# Mutational analysis of a nanobody designed against thioredoxin

The target was thioredoxin from the Bacteroidota/Chlorobiota group.

Target sequence: MSTDIKTKSFSEVIKGETPVLVDFYADWCAPCRMMPPILKELKQRMGDDLNIIKIDTEKNPDVAIRYQVRGIPNLILFKNGQVLWQQAGVVPAAQLESVIRQKLSEHE

Starting nanobody, numbered sequentially along the chain: QLQLVESGGGLVQAGGSMRLSCAASGSISNSIMGWHRQAPGKQRELVAAIFYGATARDDSVKGRFTISRDNTKNTVYLQMNSLKVEDTAVYYCARLSLQYDKVDYWGQGTQVTVSS

Co-folded model of the target and the binder:
């Protein structure tokens, strides 16, 4: 799911047992434009092991504030409603896969 | 300090092609590199960007412009095909920050003029 999500449904999306990587972005953010192709490659690498969604911070300011999104793009890994990892800035797909798999193994 | 020097601009007829080059004084392999353009009286806008194997382009140039790079030469390219008069602008090479709407380094720019 790569569409914007209203705040009222966000808590439901992140509570699943399948991990969710959330890309917080804004249209004015030039480096954010690098994330779509990176996330496409990441999804190809991880398949059903990871769900990926994108959140527009200008349309969802309450969610961005709640999770302390201070820099964009901002990447947050959730599982069972818990934040397992958070980082600001563009990250290449191979490095994302590596850190995500590491964090998932540390929490299971 | 990273220095960026653009070349390859000039006058071209509409429908034509042109390749811009940006030579960097140091490594660009771990950087987001981009091309921006500024038409007279307009704000400078991102045209295309590249980071590792990923590329992004503004919708106005989709299908016509291709960004690439050669890390062994520390050089970024912009191949511009099917040029239109509205592509007339000064084109700037840039290294973008990994976050925020921030450019770490700008080149001096190269003029591209598309005649009808």
């Amino acid at each position: 799911m790569s569409t914007d999500i209203k705040t009222k449904s966000f808590s439901e999306v992140i509570k699943g047992e399948t991990p969710v990587l959330v890309d917080f972005y804004a249209d004015w953010c030039a480096p954010c434009r690098m994330m779509p192709p990176i996330l496409k490659e990441l999804k190809q690498r991880m398949g059903d092991d990871l769900n990926i969604i994108k959140i527009d911070t200008e349309k969802n300011p309450d969610v961005a504030i709640r999770y302390q999104v201070r820099g964009i793009p901002n990447l947050i890994l959730f599982k069972n409603g818990q934040v397992l990892w958070q980082q600001a800035g563009v990250v290449p797909a191979a490095q994302l896969e590596s850190v995500i798999r590491q964090k998932l193994s540390e929490h299971e | 300090q990273l220095q960026l020097v653009e070349s390859g601009g000039g006058l071209v007829q509409a429908g034509g092609s042109m390749r811009l080059s940006c030579a960097a004084s140091g490594s660009i392999s771990n950087s987001i590199m981009g091309w921006h353009r500024q038409a007279p009286g307009k704000q400078r806008e991102l045209v295309a960007a590249i980071f590792y194997g990923a590329t992004a382009r503004d919708d106005s140039v989709k299908g016509r412009f291709t960004i690439s790079r050669d890390n062994t030469k520390n050089t970024v390219y912009l191949q511009m095909n099917s040029l239109k008069v509205e592509d007339t602008a000064v084109y700037y090479c840039a290294r973008l920050s990994l976050q925020y709407d921030k450019v770490d380094y700008w080149g001096q720019g190269t003029q591209v003029t598309v005649s009808s």

All structures and binding changes described here were computed with a model, and none was measured.

## 1. Leucine 96 to tyrosine

The first mutation changed leucine 96 to tyrosine in the binder's CDR3, where the leucine had rested against target Ala30. The predicted effect was strongly negative, and the starting design was kept. The mutant could not be placed reliably on the target, possibly because a long aromatic side chain did not fit beside the helix carrying Ala30.

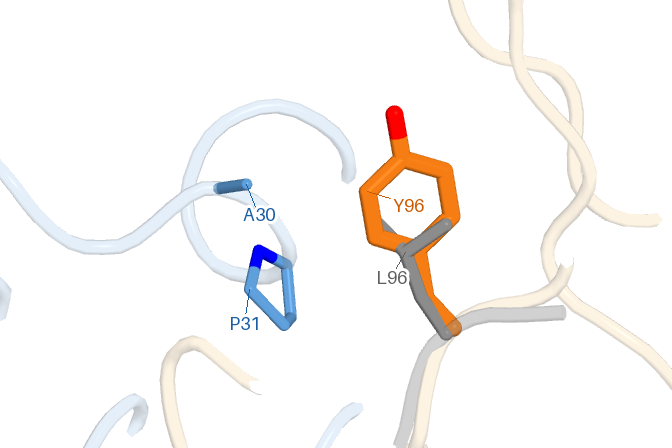
Leucine 96 (gray, old) to tyrosine (orange, new), with target Ala30 and Pro31 in blue. Each close-up shows one of several predicted models, with close polar atoms joined by dashes; only those that persist from model to model count as bonds in the text.

## 2. Alanine 49 and threonine 55 to tryptophan

Two CDR2 residues, alanine 49 and threonine 55, were both changed to tryptophan. Each had grazed target Met34, and Thr55 also lay near target Pro37. Together the mutations were predicted to be very harmful and were dropped. No dependable complex emerged. Two indole rings may have crowded the target helix, although their separate effects were unknown.

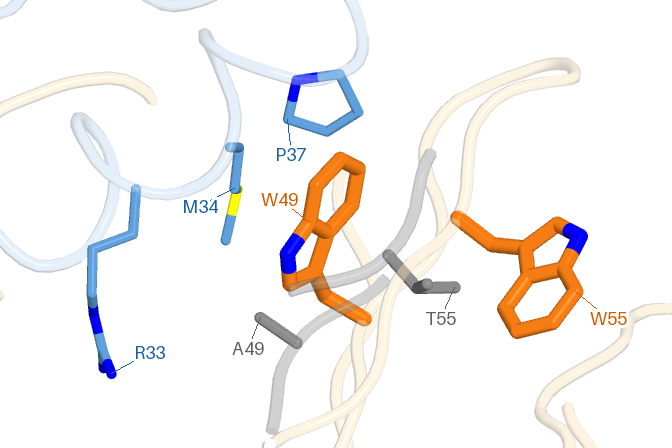
Alanine 49 and threonine 55 to tryptophan, with target Arg33, Met34 and Pro37.

## 3. Serine 97 to isoleucine

In CDR3, serine 97, which made only marginal contact with target Pro31, became isoleucine. This had a large negative predicted effect, so serine stayed. The mutant's position on the target was uncertain, and so faint an original contact did not explain the loss. A branched side chain might have altered the loop's shape.

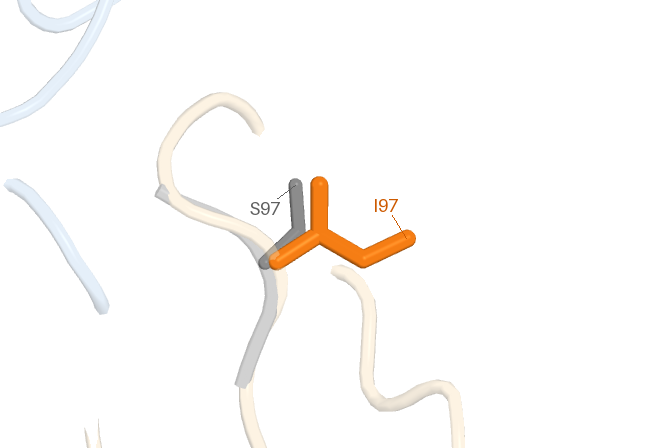
Serine 97 to isoleucine, with no target residue near enough to be drawn.

## 4. Leucine 96 to lysine

Changing leucine 96 to lysine put a charge on the binder residue next to target Ala30. The mutation was predicted to be highly harmful and was discarded. As with tyrosine, no reliable binding mode was found. Both replacements are longer than leucine and end in polar groups, suggesting that the position suited a compact, nonpolar residue.

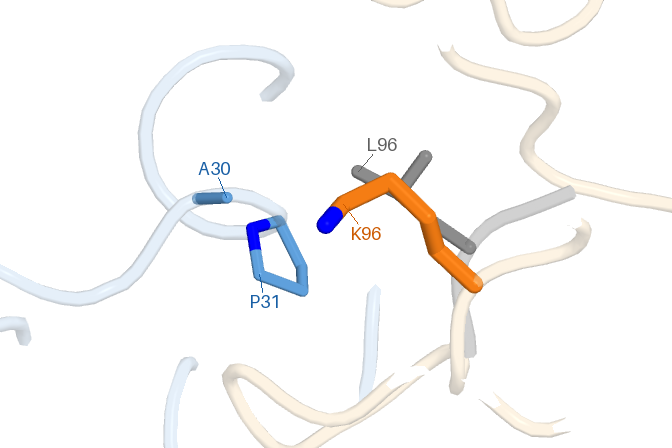
Leucine 96 to lysine, beside target Ala30 and Pro31.

## 5. Alanine 49 to arginine and phenylalanine 51 to tyrosine

This CDR2 mutant combined alanine 49 to arginine with phenylalanine 51 to tyrosine. Ala49 had only brushed target Met34, whereas Phe51 lay against a hydrophobic patch of target Met34, Ile38, Val90, Val91 and Pro92. The predicted effect was strongly negative, and neither mutation was kept. The complex could not be modelled with confidence. Burying either a charge or a hydroxyl against nonpolar groups could have been costly.

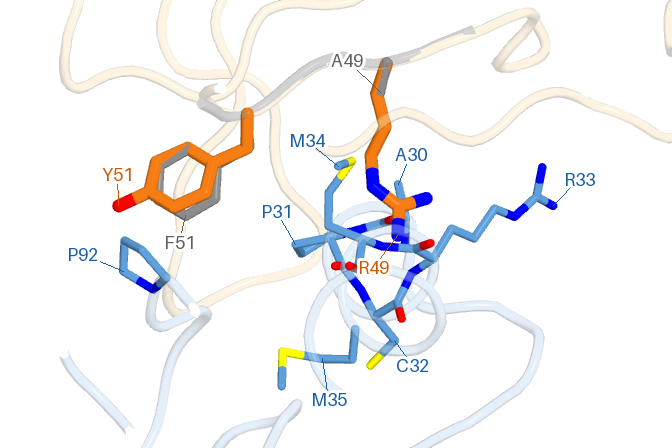
Phenylalanine 51 to tyrosine and alanine 49 to arginine, laid onto the earlier design's pose, with target Ala30 through Met35 and Pro92.

## 6. Phenylalanine 51 to tryptophan and glutamine 99 to valine

Phenylalanine 51 to tryptophan, on the same hydrophobic patch, was paired with glutamine 99 to valine in CDR3. The glutamine had skimmed target Pro31, Gly71, Ile72, Pro73, Ala88 and Gly89. The pair was predicted to be very harmful, leaving the starting sequence as the best design so far. No trustworthy interface was obtained. An oversized ring, a distorted CDR3 or both may have been responsible.

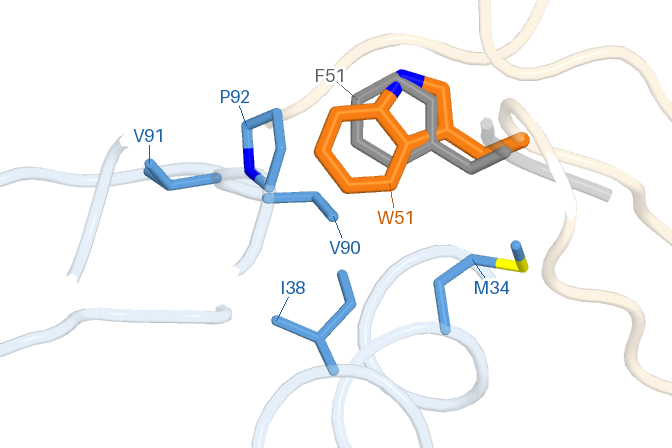
Phenylalanine 51 to tryptophan, among target Met34, Ile38, Val90, Val91 and Pro92.

## 7. Alanine 54 to tryptophan

Alanine 54 in CDR2, which contacted only target Pro37, was changed to tryptophan. The predicted effect was positive, and this mutant became the best design so far. Trp54 kept the contact with Pro37, extended to target Ile38, Glu41, Pro92 and Ala93, and formed a hydrogen bond to Glu41. Tryptophan offers a broad nonpolar face and a ring NH, so it probably helped by covering surface that alanine could not reach while also pairing with the glutamate.

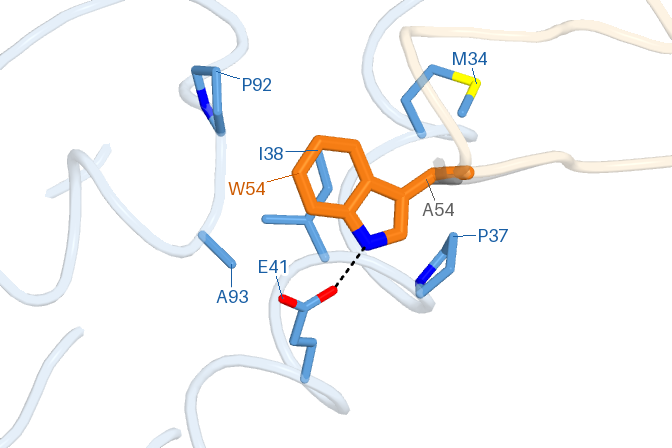
Alanine 54 to tryptophan, with target Met34, Pro37, Ile38, Glu41, Pro92 and Ala93.

## 8. Phenylalanine 51 to valine

With Trp54 in place, the binder's phenylalanine 51 was changed to valine. In this background its ring had touched target Met34, Ile38, Val90 and Pro92. A strongly negative effect was predicted, and phenylalanine was retained. The mutant had no well-defined position on the target, plausibly because valine was too short to span the patch.

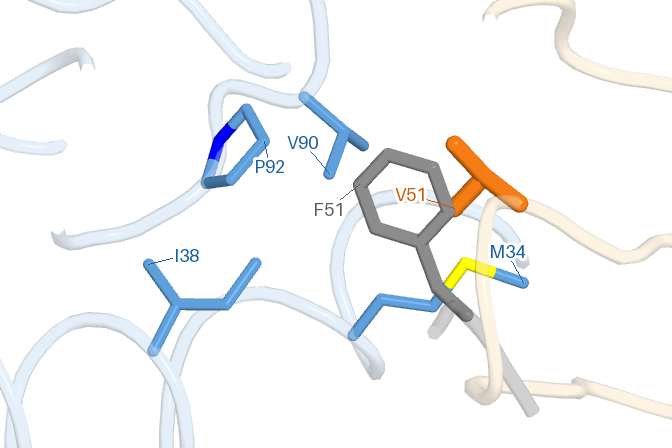
Phenylalanine 51 to valine, with target Met34, Ile38, Val90 and Pro92.

## 9. Aspartate 101 to phenylalanine

The mutation of aspartate 101 to phenylalanine altered the CDR3 residue lying against target Trp28. It was predicted to be severely harmful and was not carried forward. Although aromatic rings can stack, no credible complex was modelled. The site may have needed a smaller or more polar side chain.

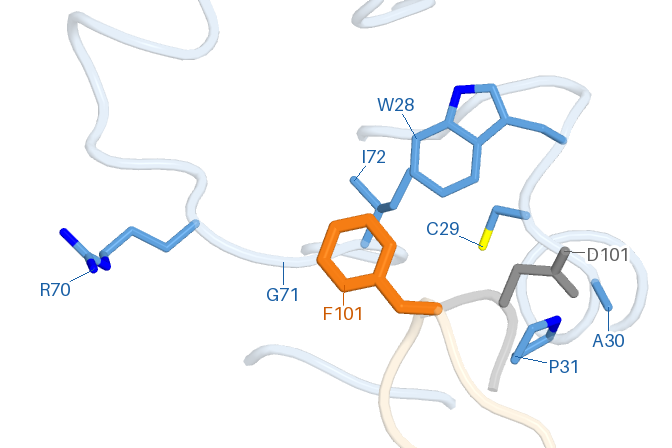
Aspartate 101 to phenylalanine, with target Trp28 through Pro31 and Arg70 through Ile72.

## 10. Alanine 49 to phenylalanine

The binder's alanine 49, in glancing contact with target Met34, was changed to phenylalanine. The predicted effect was strongly negative, so alanine remained. Once again the binding mode was unresolved. This single mutation agreed with the double mutants carrying tryptophan or arginine here, suggesting that position 49 had little spare room despite its light contact.

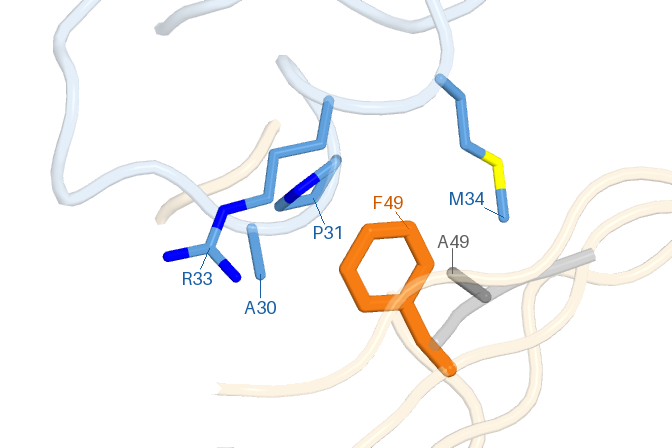
Alanine 49 to phenylalanine, near target Ala30, Pro31, Arg33 and Met34.

## 11. Tryptophan 54 to alanine and aspartate 101 to asparagine

This mutant returned tryptophan 54 to alanine and changed aspartate 101 to asparagine. The tryptophan had spanned target Pro37, Ile38, Glu41, Pro92 and Ala93, while the aspartate adjoined target Trp28. The combination was predicted to be harmful and was set aside. Ala54 reached only Pro37 and lacked the hydrogen bond to Glu41, while Asn101 still met Trp28 and binder Phe51 regained target Val91. Losing the tryptophan was the likeliest cause, given mutant 7, but the asparagine's own effect was not isolated.

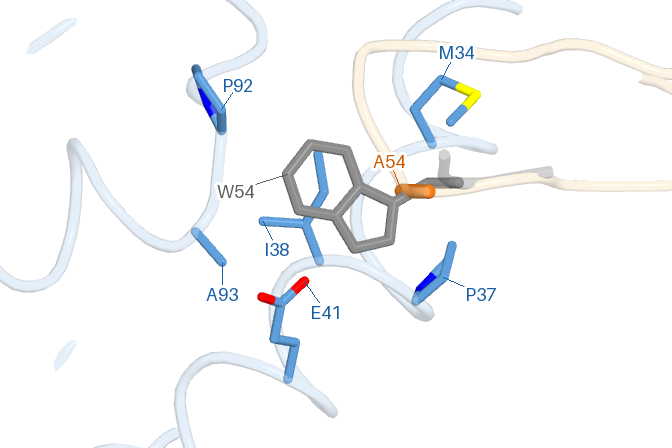
Tryptophan 54 to alanine, with target Met34, Pro37, Ile38, Glu41, Pro92 and Ala93.

## 12. Phenylalanine 51 to aspartate

Phenylalanine 51 to aspartate replaced the binder ring that contacted target Met34, Ile38, Val90 and Pro92. Its predicted effect was large and negative, and the best design so far was unchanged. No reliable arrangement of the two proteins was found. A short carboxylate would probably have left the patch unfilled and shed its water without finding a polar partner.

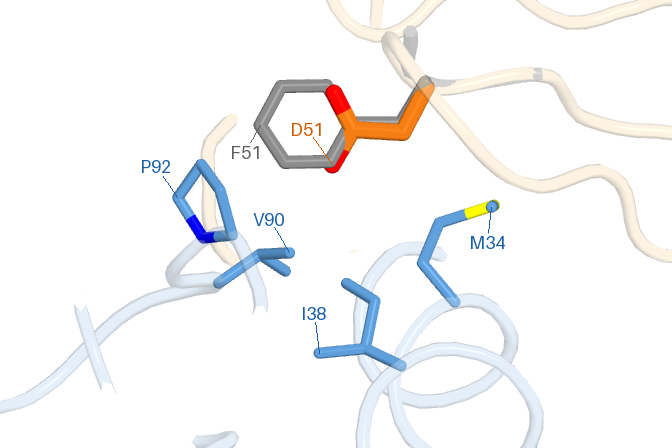
Phenylalanine 51 to aspartate, laid onto the earlier design's pose, with target Met34, Ile38, Val90 and Pro92.

## 13. Alanine 56 to isoleucine and tyrosine 100 to glycine

Alanine 56 to isoleucine in CDR2 was combined with tyrosine 100 to glycine in CDR3. Ala56 had touched target Arg33. Tyr100 had leaned on target Gly71, hydrogen-bonded to the backbone of target Arg70, and shared a backbone-to-backbone hydrogen bond with target Ile72. The pair was predicted to be helpful, and both mutations joined Trp54 in the best design so far.

Ile56 contacted target Met34 as well as Arg33. Gly100 kept only the bond to Ile72, which required no side chain. Elsewhere, binder Leu46 lost contact with target Ala30 and Arg33, and binder Leu96 with Ala30. Added nonpolar contact from isoleucine may have outweighed these losses, or glycine may have let CDR3 settle more comfortably. Neither mutation could be credited alone.

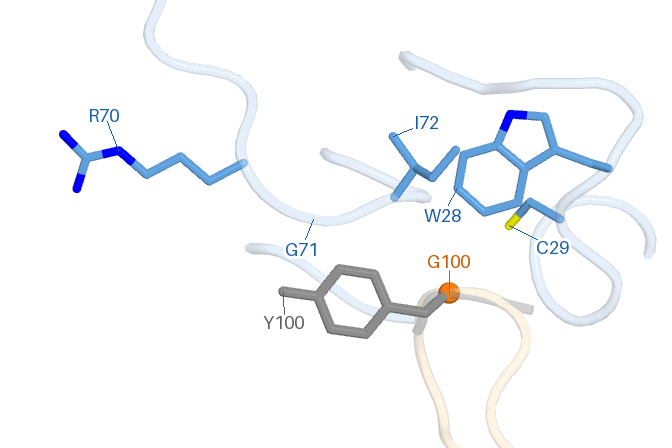
Tyrosine 100 to glycine, with target Trp28, Cys29, Arg70, Gly71 and Ile72.

## 14. Phenylalanine 51 to tryptophan

Phenylalanine 51 to tryptophan was next made by itself in the updated binder, where the ring still met target Met34, Ile38, Val90 and Pro92. It was predicted to be very harmful and was rejected. The model gave no dependable complex. Tryptophan was therefore unfavorable even without the valine of mutant 6, perhaps because the patch could not accommodate a larger ring.

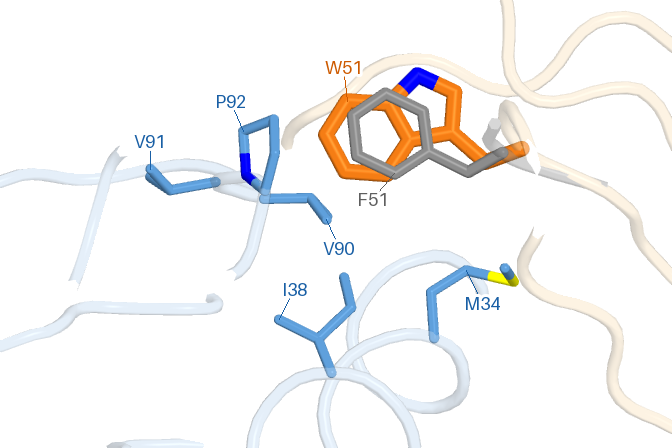
Phenylalanine 51 to tryptophan, with target Met34, Ile38, Val90, Val91 and Pro92.

## 15. Isoleucine 32 to leucine

In CDR1, isoleucine 32, which sat against target Pro31 and Val90, became leucine. A positive effect was predicted, making this mutant the best design so far. Leu32 retained Pro31 but no longer contacted Val90, so the contacts did not explain the gain. Moving the side-chain branch farther from the backbone may have eased local strain.

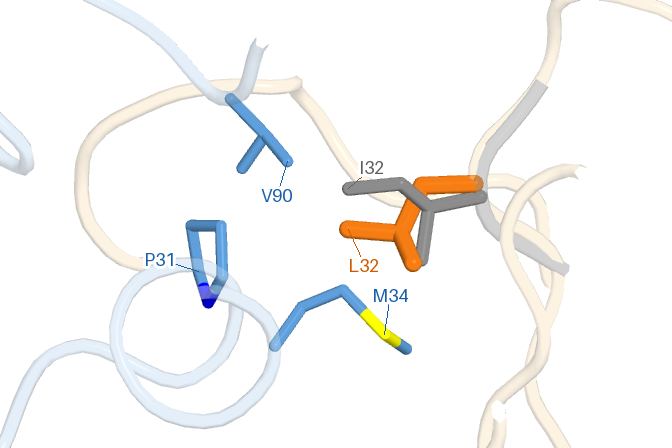
Isoleucine 32 to leucine, with target Pro31, Met34 and Val90.

## 16. Tryptophan 54 to methionine

The binder's tryptophan 54 was changed to methionine. Its indole had covered target Pro37, Ile38, Glu41, Pro92 and Ala93, with a hydrogen bond to Glu41. The predicted effect was strongly negative, and tryptophan was kept. Like alanine, Met54 touched only Pro37. Hydrophobicity alone thus seemed insufficient here without the indole's broad, rigid shape or its hydrogen-bond donor.

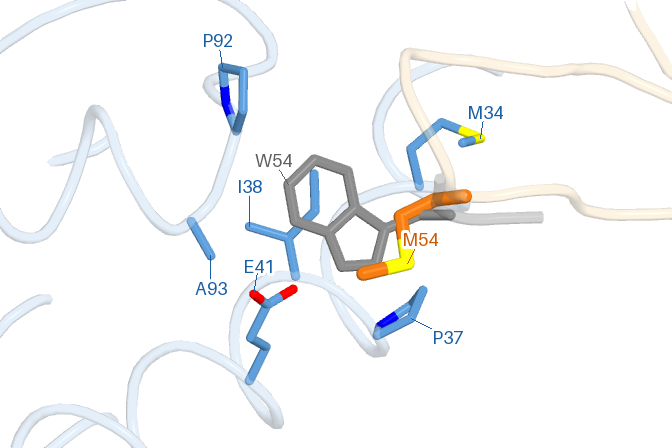
Tryptophan 54 to methionine, with target Met34, Pro37, Ile38, Glu41, Pro92 and Ala93.

## The best design and what the predictions favored

Mutant 15 was the best design overall. It carried isoleucine 32 to leucine, alanine 54 to tryptophan, alanine 56 to isoleucine and tyrosine 100 to glycine. Their combined predicted effect relative to the start was strongly positive, and the interface was modelled with confidence.

Final sequence: QLQLVESGGGLVQAGGSMRLSCAASGSISNSLMGWHRQAPGKQRELVAAIFYGWTIRDDSVKGRFTISRDNTKNTVYLQMNSLKVEDTAVYYCARLSLQGDKVDYWGQGTQVTVSS

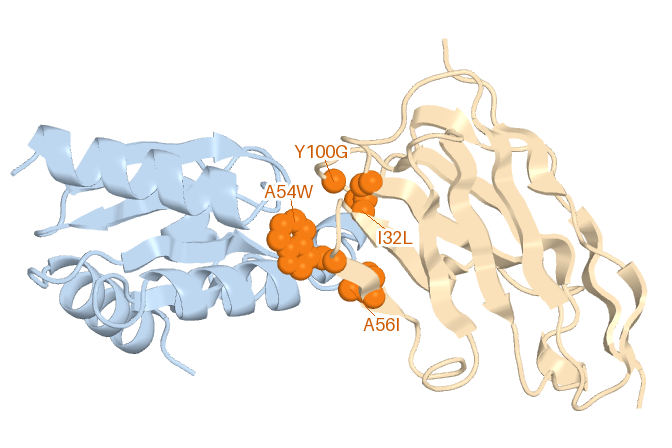
The final complex, with the target pale blue, the binder pale orange and the side chains that differ from the start as orange spheres.

The predictions favored a binder with two aromatic CDR2 residues on the largely nonpolar surface around target Met34, Pro37, Ile38 and Pro92. Position 51 was best served by phenylalanine, as smaller, larger and charged replacements all fared much worse. Position 54 favored tryptophan, which bridged target Pro37 and Ala93 and hydrogen-bonded to target Glu41. Nearby, the unvaried binder Tyr52 also touched Pro92.

In CDR3, binder Leu98 and Gly100 made backbone hydrogen bonds to target Val90 and Ile72, respectively, and binder Asp101 lay against target Trp28. Glycine at binder position 100 was supported only together with isoleucine at 56, which contacted target Arg33 and Met34. At binder position 32, leucine was preferred to isoleucine beside target Pro31.

The predictions argued against bulky side chains at binder position 49, tyrosine or lysine at 96, isoleucine at 97 and phenylalanine at 101. Added bulk appeared in the favored designs only where it reached more target surface, and a light existing contact was no sign that such room was available.